# Fitting a minibinder to the phosphatase SixA

The surface this binder covers on SixA, a putative phosphohistidine phosphatase from Catenulispora, is built largely from loops. It combines a cluster of basic side chains with an exposed tryptophan, a small nonpolar patch and some acidic residues.

Target sequence: MRHTLILLRHAKSDWPEGIADHDRPLTARGRRDAPRTGVWLVEHHRVPDRAAVSTALRTQETYELAAEKFPASPEVLLKDELYAASAGEMLEVVRETPESVGTLMVVSHNPGTQLLALALADETRPELVAEVRAGYPTNTLTVLEFDGAWAALDPGAASIVAVESPRG

Starting minibinder, 67 residues: RRRRRRRRFFAVLFEILKIAFNGGTEEQLDALQKKIQRADDLTDDQKELLTLYVHQAKKYLRRARRQ

Predicted starting complex, target first:
């Protein structure tokens, strides 16, 4: 079965004094950028069926602002395991996805998000792999496609088909 | 001065490792996280990477205490 994975690094976030990292909010720029991810996903027919979102405020705000653009609300799972997660920890969350889900979106943090995109990528689109390797700024999304079970997804098994860093 | 950001990054990383492997506490890691967040000589990407290391060090300390 063909599946789509969307990996999104949260939008630009503030560093206020006295606020725990988990609770850092988006900046005004981040709040302008995040809805552009939603627009891009709608325009490219990539609205997810399910979203797994780190519990951090900044990842939740990024998702919420992007999802305001979606025509229908996907199921959303808030996952503490995605907060400051390594690529391996993120892959474990991805592998738990029910096989009935066609398109999963994961909203998380760097470097785990960038590294997971690189770990999963095959050589079908080496120019896109090079783009991801070169940098993964805030609000960057990567669309990956693969044939097979979520539970069996391994490094090198997916193709990056789009990389975008929408700005508002 | 650009080299100072690299030196600051590694100094903080070594502090994280010291706390994790020399019998430190989660409270020390929390205090270090606050210093990371208010640093004006680290980039956002450097702060996020050090935050990952702080979080992973806290997991290590929790696991080590159970053993």
């Amino acid at each position: 079965m063909r599946h789509t994975l969307i990996l999104l690094r949260h939008a630009k976030s503030d560093w206020p004094e006295g606020i725990a990292d988990h609770d850092r909010p988006l900046t005004a720029r981040g709040r302008r950028d995040a809805p552009r991810t939603g627009v891009w996903l709608v325009e490219h027919h990539r609205v997810p069926d399910r979203a797994a979102v780190s519990t951090a405020l900044r990842t939740q705000e990024t998702y919420e602002l992007a999802a305001e653009k979606f025509p229908a609300s996907p199921e959303v799972l808030l996952k503490d395991e995605l907060y400051a997660a390594s690529a391996g920890e993120m892959l474990e969350v991805v592998r738990e996805t029910p096989e009935s889900v066609g398109t999963l979106m994961v909203v998380s943090h760097n470097p785990g998000t960038q590294l997971l995109a690189l770990a999963l990528a095959d050589e079908t689109r080496p120019e896109l792999v090079a783009e991801v390797r070169a940098g993964y700024p805030t609000n960057t999304l990567t669309v990956l496609e693969f044939d097979g079970a979520w539970a069996a997804l391994d490094p090198g098994a997916a193709s990056i088909v789009a990389v975008e860093s929408p700005r508002g | 001065r650009r080299r100072r950001r690299r030196r600051r990054f590694f100094a903080v990383l070594f502090e994280i490792l010291k706390i994790a492997f020399n019998g430190g506490t989660e409270e020390q890691l929390d205090a270090l996280q606050k210093k990371i967040q208010r640093a004006d000589d680290l980039t956002d990407d450097q702060k996020e990477l050090l935050t990952l290391y702080v979080h992973q060090a806290k997991k290590y300390l929790r696991r080590a205490r159970r053993q």

Every structure and binding outcome here is computed by prediction, and none is measured.

At the start, the binder lays its third helix across the site. Its Asp45 and Glu48 pair with target Arg9, its Asp44 pairs with target Lys12, and its Lys47 lies against target Trp15. Further along, binder Leu49, Leu52 and His55 cover the patch formed by target Tyr83, Ala84 and Pro111, while binder Gln56 and Lys59 reach target Glu89. From the second helix, binder Gln33 and Gln37 meet target Asp21.

All mutations are in the binder. Each round is compared with the parent sequence, meaning the best design so far, and mutations carry forward only when they improve on it.

## Round 1: aspartate 44 to tyrosine

Changing aspartate 44 to tyrosine leaves predicted binding about the same, so aspartate stays. The mutation gives up a salt bridge to target Lys12 and a hydrogen bond to Trp15. In return, the ring rests against both and against target Thr138, and the tyrosine hydrogen-bonds to target Ser13. Binder Glu48 also gains a salt bridge to target Arg58. The gains and losses appear to cancel.

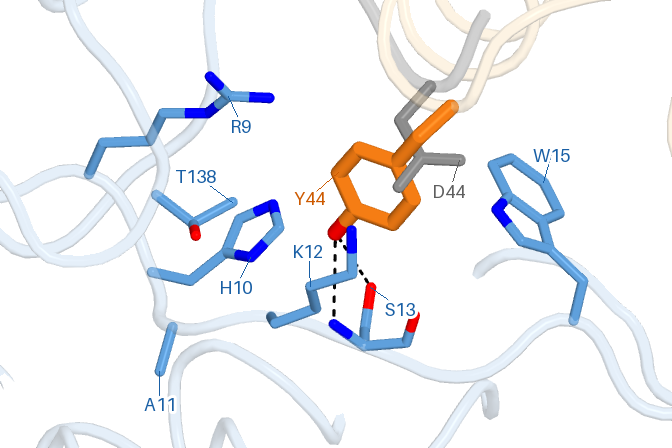
Aspartate 44 to tyrosine, with the old side chain gray, the new one orange, and target residues including Lys12, Ser13 and Trp15 blue. Dashes in these pictures mark polar contacts in a single prediction; the text counts only contacts that most of the models share.

## Round 2: lysine 47 to phenylalanine, glutamate 48 to tyrosine

With lysine 47 to phenylalanine and glutamate 48 to tyrosine, the design is predicted to bind far worse. In the parent sequence, the lysine lies on target Trp15 and the glutamate engages target Arg9 and His10. The variant cannot be placed reliably, so its contacts are unknown, and neither mutation can be blamed alone.

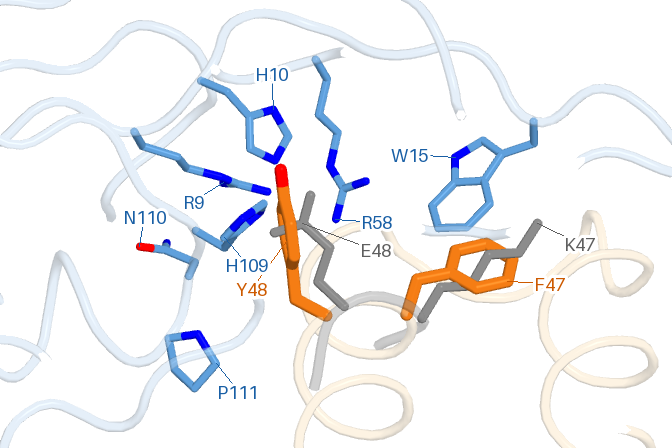
Lysine 47 to phenylalanine and glutamate 48 to tyrosine, overlaid on the parent pose near target Arg9, His10 and Trp15.

## Round 3: lysine 47 to valine, leucine 49 to serine

Lysine 47 to valine together with leucine 49 to serine is expected to hurt. Valine still touches target Trp15, but serine loses leucine's contact with target Pro111. Binder Gln37 also loses its hydrogen bonds to the target backbone. Either mutation could be responsible.

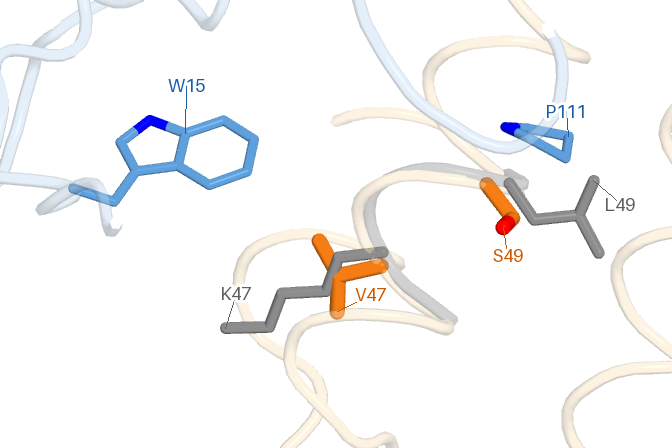
Lysine 47 to valine and leucine 49 to serine, with target Trp15 and Pro111.

## Round 4: lysine 47 to isoleucine

Lysine 47 to isoleucine scores below the parent sequence. Contact with target Trp15 survives, but the binder shifts. Despite some new contacts, binder Gln37 lets go of target Asp21, and binder Asp44 loses its salt bridge to target Lys12. A side chain branched near the backbone, like isoleucine or valine, may fit here less easily than flexible lysine.

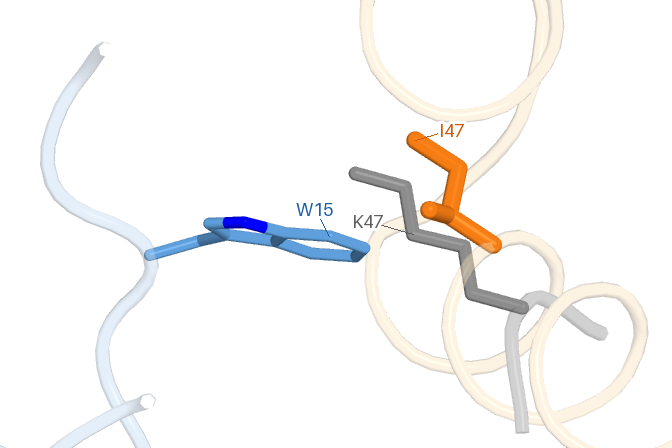
Lysine 47 to isoleucine beside target Trp15.

## Round 5: threonine 51 to isoleucine

Threonine 51 to isoleucine is expected to help, and it enters the parent sequence. Threonine only grazes target Asp21 and Tyr83, whereas isoleucine settles against target Trp15 and Asp21. The larger nonpolar side chain probably fills spare room beside the tryptophan ring.

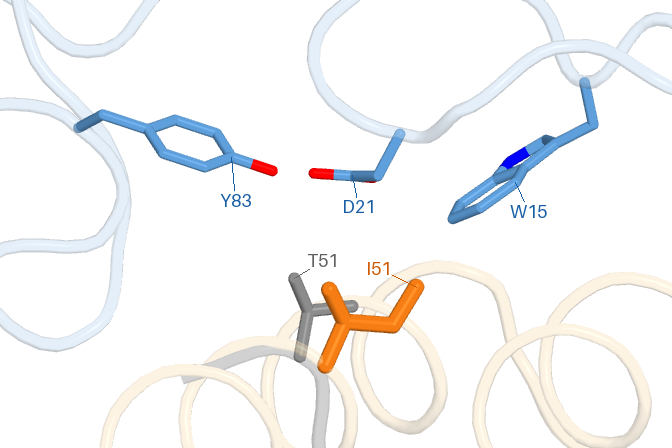
Threonine 51 to isoleucine among target Trp15, Asp21 and Tyr83.

## Round 6: arginine 38 to valine, leucine 52 to methionine

The design carrying arginine 38 to valine and leucine 52 to methionine is predicted to bind better, and both mutations are kept. Position 38 has no lasting contact with the target in either form, and methionine touches target Ala84 and Pro111 just as leucine does. The contacts do not explain the gain or show which mutation provides it.

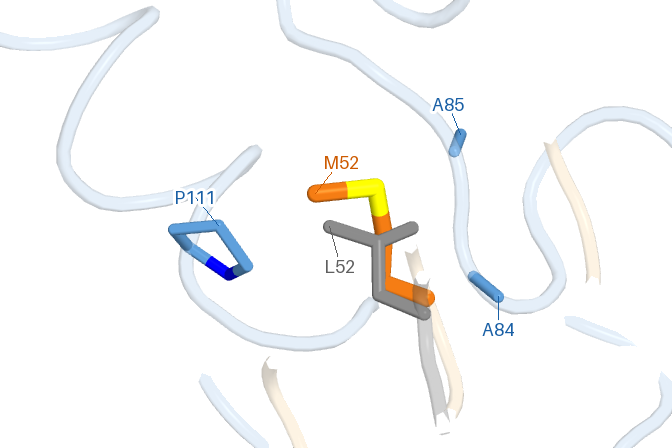
Leucine 52 to methionine near target Ala84, Ala85 and Pro111.

## Round 7: glutamine 37 to isoleucine, lysine 47 to alanine, glutamate 48 to phenylalanine

Combining glutamine 37 to isoleucine, lysine 47 to alanine and glutamate 48 to phenylalanine is expected to give a much weaker binder. No dependable pose emerges. The new side chains cannot reproduce glutamine's hydrogen bonds to the target backbone at Ile19 and Asp21, or glutamate's salt bridges, which by now reach target Arg24 as well as Arg9. Those losses are plausible causes but cannot be separated.

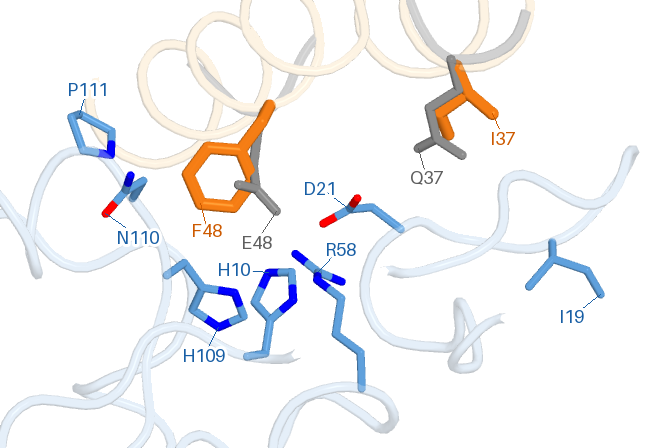
Glutamate 48 to phenylalanine and glutamine 37 to isoleucine, overlaid on the parent pose near target His10, Ile19 and Asp21.

## Round 8: glutamine 56 to leucine

Glutamine 56 to leucine scores far below the parent sequence. The amide hydrogen-bonds to target Glu89 and the backbone of Ala84, while leucine merely brushes those residues and target Ser86. Since the side chains are similar in size, the missing polar group is the likely cause.

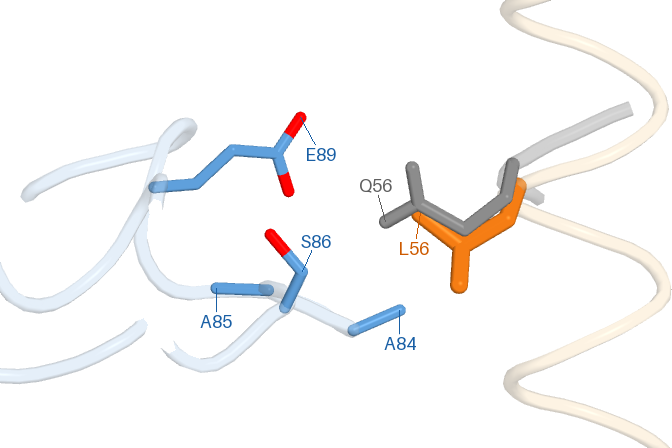
Glutamine 56 to leucine near target Ala84, Ser86 and Glu89.

## Round 9: lysine 59 to arginine

With lysine 59 to arginine, the design is predicted to bind worse. Arginine keeps the salt bridge to target Glu89 and adds hydrogen bonds to the target backbone at Tyr83 and Ala84, and binder His55 gains one to target Tyr83. These apparent gains leave the result unexplained.

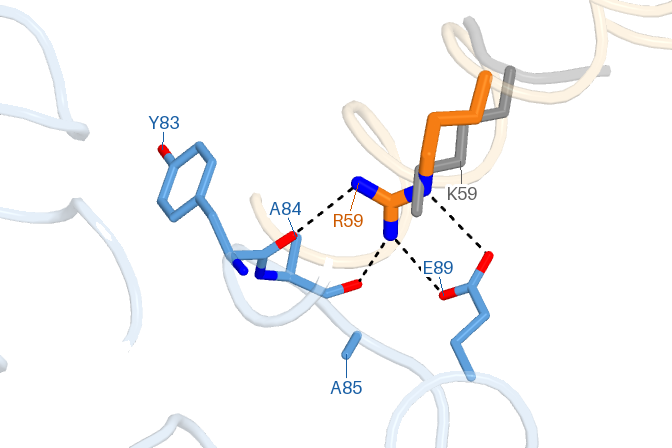
Lysine 59 to arginine with target Tyr83, Ala84 and Glu89.

## Round 10: aspartate 45 to leucine

Aspartate 45 to leucine is expected to hurt badly. The salt bridge to target Arg9 disappears, and leucine finds no stable partner. Binder Asp44 also loses its salt bridge to target Lys12, and binder Met52 and Gln56 lose their hold on target Ala84. This suggests that the aspartate helps seat the whole helix.

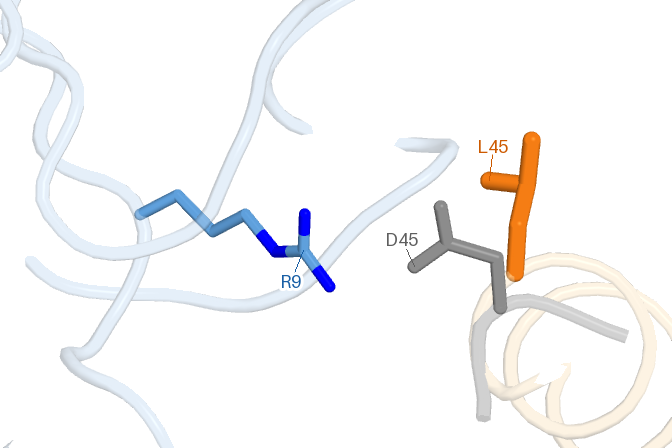
Aspartate 45 to leucine beside target Arg9.

## Round 11: glutamine 37 to threonine, glutamine 56 to aspartate

Together, glutamine 37 to threonine and glutamine 56 to aspartate score far below the parent sequence. Threonine touches target Trp15 but loses the backbone hydrogen bonds at target Ile19 and Asp21. Aspartate gives up the bonds to target Ala84 and Glu89 and puts a negative charge close to that glutamate. Repulsion probably contributes, though its share is unknown.

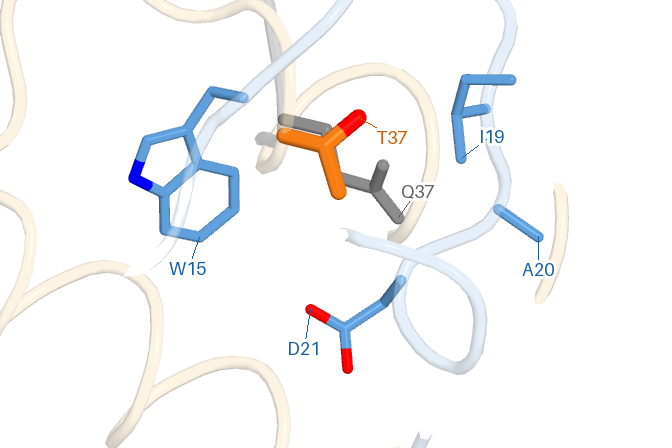
Glutamine 37 to threonine near target Trp15, Ile19 and Asp21.

## Round 12: glutamine 56 to lysine

Glutamine 56 to lysine is expected to make a weaker binder. Lysine forms a salt bridge with target Glu89 but drops the hydrogen bond to the target backbone at Ala84. Leucine and aspartate lose that bond too, so glutamine's advantage may lie in reaching both partners.

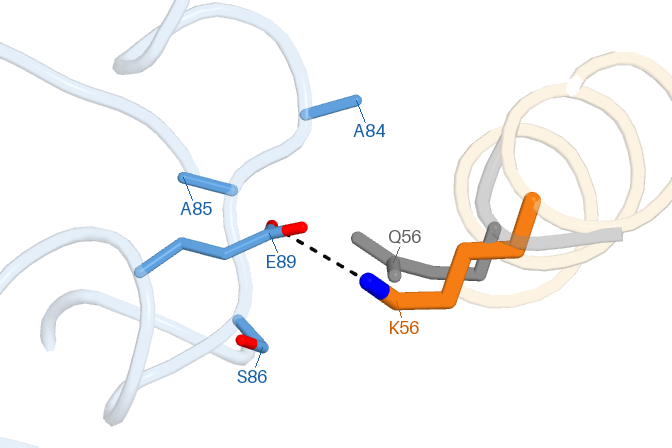
Glutamine 56 to lysine with target Ala84, Ser86 and Glu89.

## Round 13: glutamate 48 to asparagine

After changing glutamate 48 to asparagine, the design is predicted to bind worse. Glutamate forms salt bridges with target Arg9 and Arg24 and a hydrogen bond with His10. The shorter, neutral asparagine touches target Trp15 and hydrogen-bonds to Arg24, which apparently cannot replace a negative charge in this basic pocket.

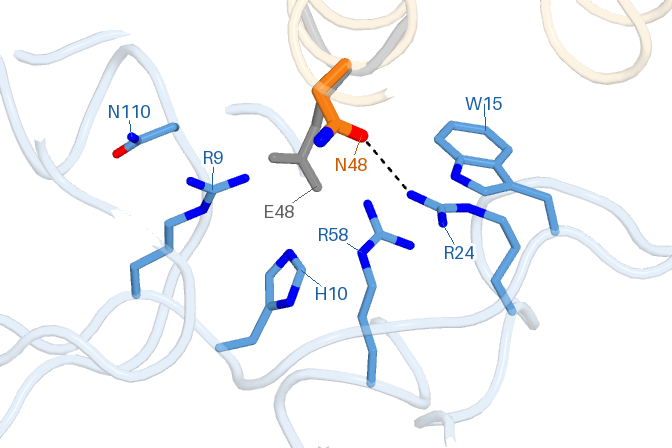
Glutamate 48 to asparagine among target Arg9, His10, Trp15 and Arg24.

## Round 14: glutamate 48 to arginine

Glutamate 48 to arginine scores far below the parent sequence, and the binder's placement becomes uncertain. In the parent pose, the new positive charge would face target Arg9 and Arg24. Repulsion and added bulk could explain why this costs more than asparagine does.

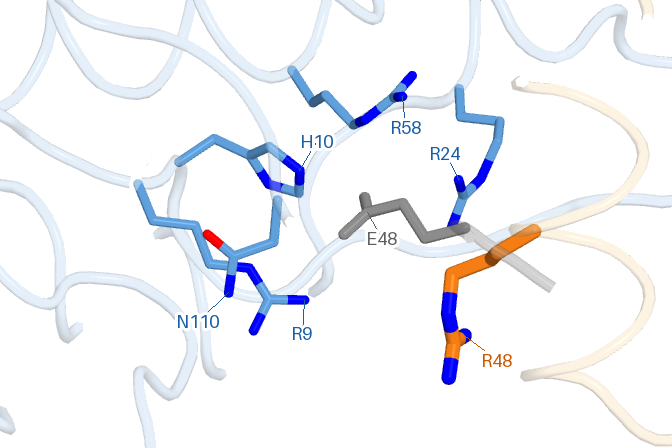
Glutamate 48 to arginine, overlaid on the parent pose near target Arg9, Arg24 and Arg58.

## Round 15: glutamine 37 to histidine, leucine 49 to histidine, valine 54 to serine

Combining glutamine 37 to histidine, leucine 49 to histidine and valine 54 to serine is expected to give a stronger binder, and all three carry forward. Binder His37 stays on target Trp15, adds contact with Arg24, and hydrogen-bonds to the target backbone at Pro16 in place of Ile19 and Asp21. Binder His49 keeps target Pro111 and also reaches Asn110, while position 54 remains without a stable target contact. Binder His55 gains a hydrogen bond to target Tyr83. The credit belongs to the set.

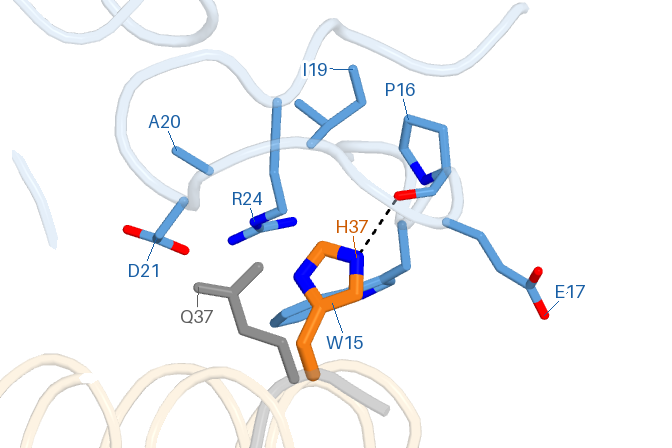
Glutamine 37 to histidine near target Trp15, Pro16 and Arg24.

## Round 16: histidine 55 to phenylalanine

Histidine 55 to phenylalanine scores above the parent sequence and is kept. Both rings lie against target Tyr83 and Ala84, but phenylalanine forgoes the hydrogen bond to the tyrosine. A more hydrophobic ring may suit this patch better. The salt bridge from binder Glu48 to target Arg24 also returns, which could contribute.

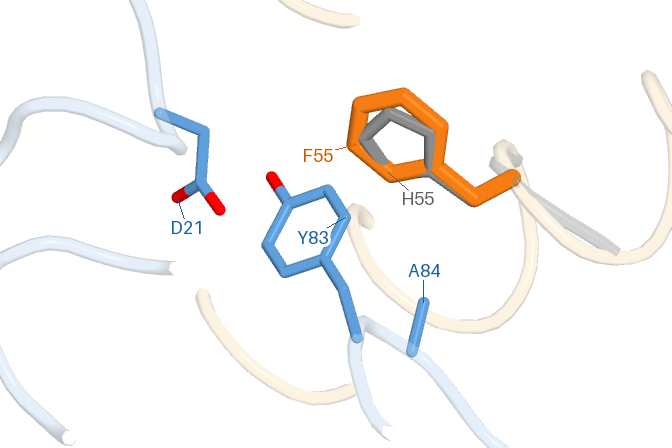
Histidine 55 to phenylalanine with target Asp21, Tyr83 and Ala84.

## Round 17: histidine 37 to phenylalanine, aspartate 44 to valine, methionine 52 to glutamine

With histidine 37 to phenylalanine, aspartate 44 to valine and methionine 52 to glutamine, the design is predicted to bind far worse. Its pose is too uncertain to read. The mutations remove the groups that bond to target Pro16, Lys12 and Trp15, and put an amide where methionine now meets target Tyr83, Ala84 and His109. Any of these could matter.

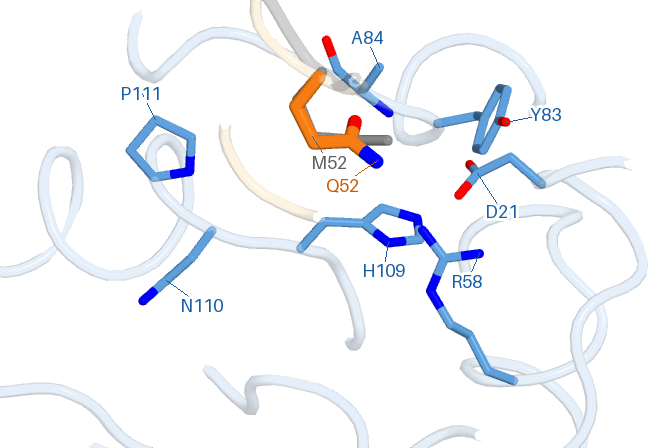
Methionine 52 to glutamine, overlaid on the parent pose near target Tyr83, Ala84 and His109.

## Round 18: methionine 52 to glutamine

On its own, methionine 52 to glutamine is expected to hurt. Glutamine touches target Ala84 and Pro111 and hydrogen-bonds to the Ala85 backbone, but loses target Tyr83 and His109. Binder Tyr53 also comes off target Pro111. Nonpolar packing seems worth more here than the new bond. The drop is smaller than in round 17, suggesting that at least one of the other mutations there adds to the damage.

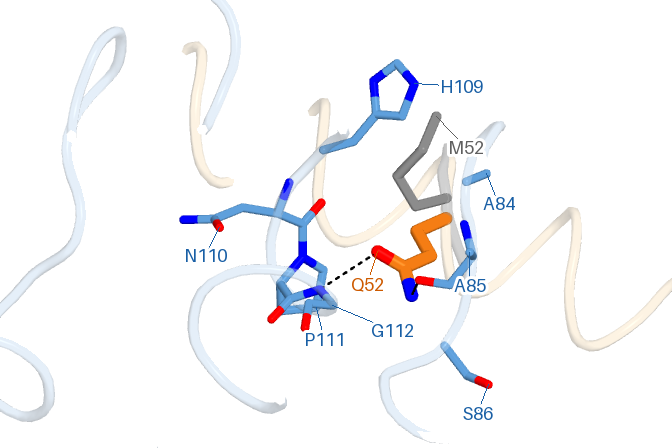
Methionine 52 to glutamine among target Ala84, Ala85, His109 and Pro111.

## Round 19: aspartate 45 to glutamate

Aspartate 45 to glutamate scores about level with the parent sequence, so aspartate stays. The longer acid keeps the salt bridge to target Arg9, and binder Glu48 gains one to target Arg58. Set beside the leucine result, this suggests that charge matters more than length here.

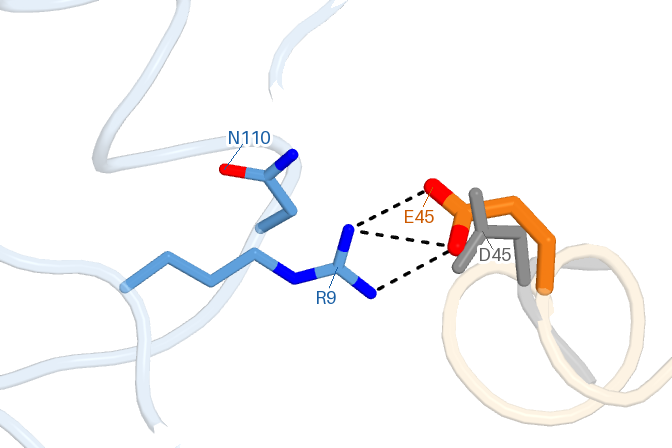
Aspartate 45 to glutamate with target Arg9 and Asn110.

## The resulting design

The best design is the one from round 16: RRRRRRRRFFAVLFEILKIAFNGGTEEQLDALQKKIHVADDLTDDQKEHLIMYSFQAKKYLRRARRQ

It is predicted to bind far better than the start, and its modelled interface is confident. It carries glutamine 37 to histidine, arginine 38 to valine, leucine 49 to histidine, threonine 51 to isoleucine, leucine 52 to methionine, valine 54 to serine and histidine 55 to phenylalanine.

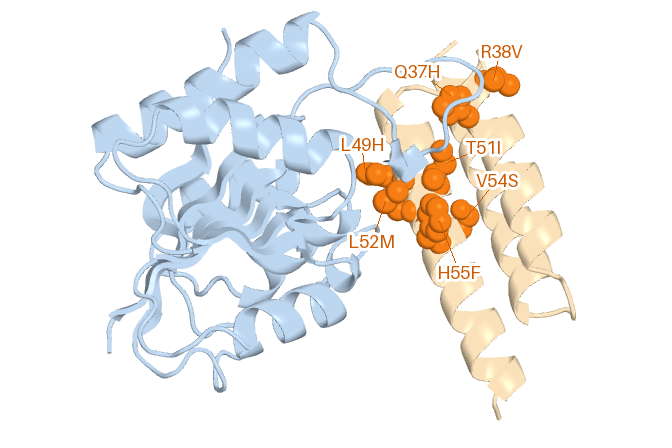
The final complex, with the target pale blue, the binder pale orange, and side chains that differ from the start as orange spheres.

## What this target wants from a binder

The predictions favor acids facing the target's basic cluster: glutamate at binder position 48 for target Arg9, His10 and Arg24, and either aspartate or glutamate at 45 for target Arg9. Position 44 accepts aspartate or tyrosine.

In the middle of the helix they favor nonpolar side chains, with isoleucine at 51 against target Trp15, and methionine at 52 and phenylalanine at 55 over target Tyr83 and Ala84. Around these, they prefer lysine at 47 along target Trp15, glutamine at 56 linking target Ala84 and Glu89, and lysine at 59 paired with that glutamate. Histidines at 37 and 49 fit, though they are supported only as part of a combined change.

The predictions argue against removing the negative charge at binder position 45 or 48, placing a branched side chain at 47, making 52 polar, or replacing glutamine 56 with a side chain that misses the target backbone. They also warn against trusting extra hydrogen bonds alone: arginine at 59 adds them and is still predicted to bind worse.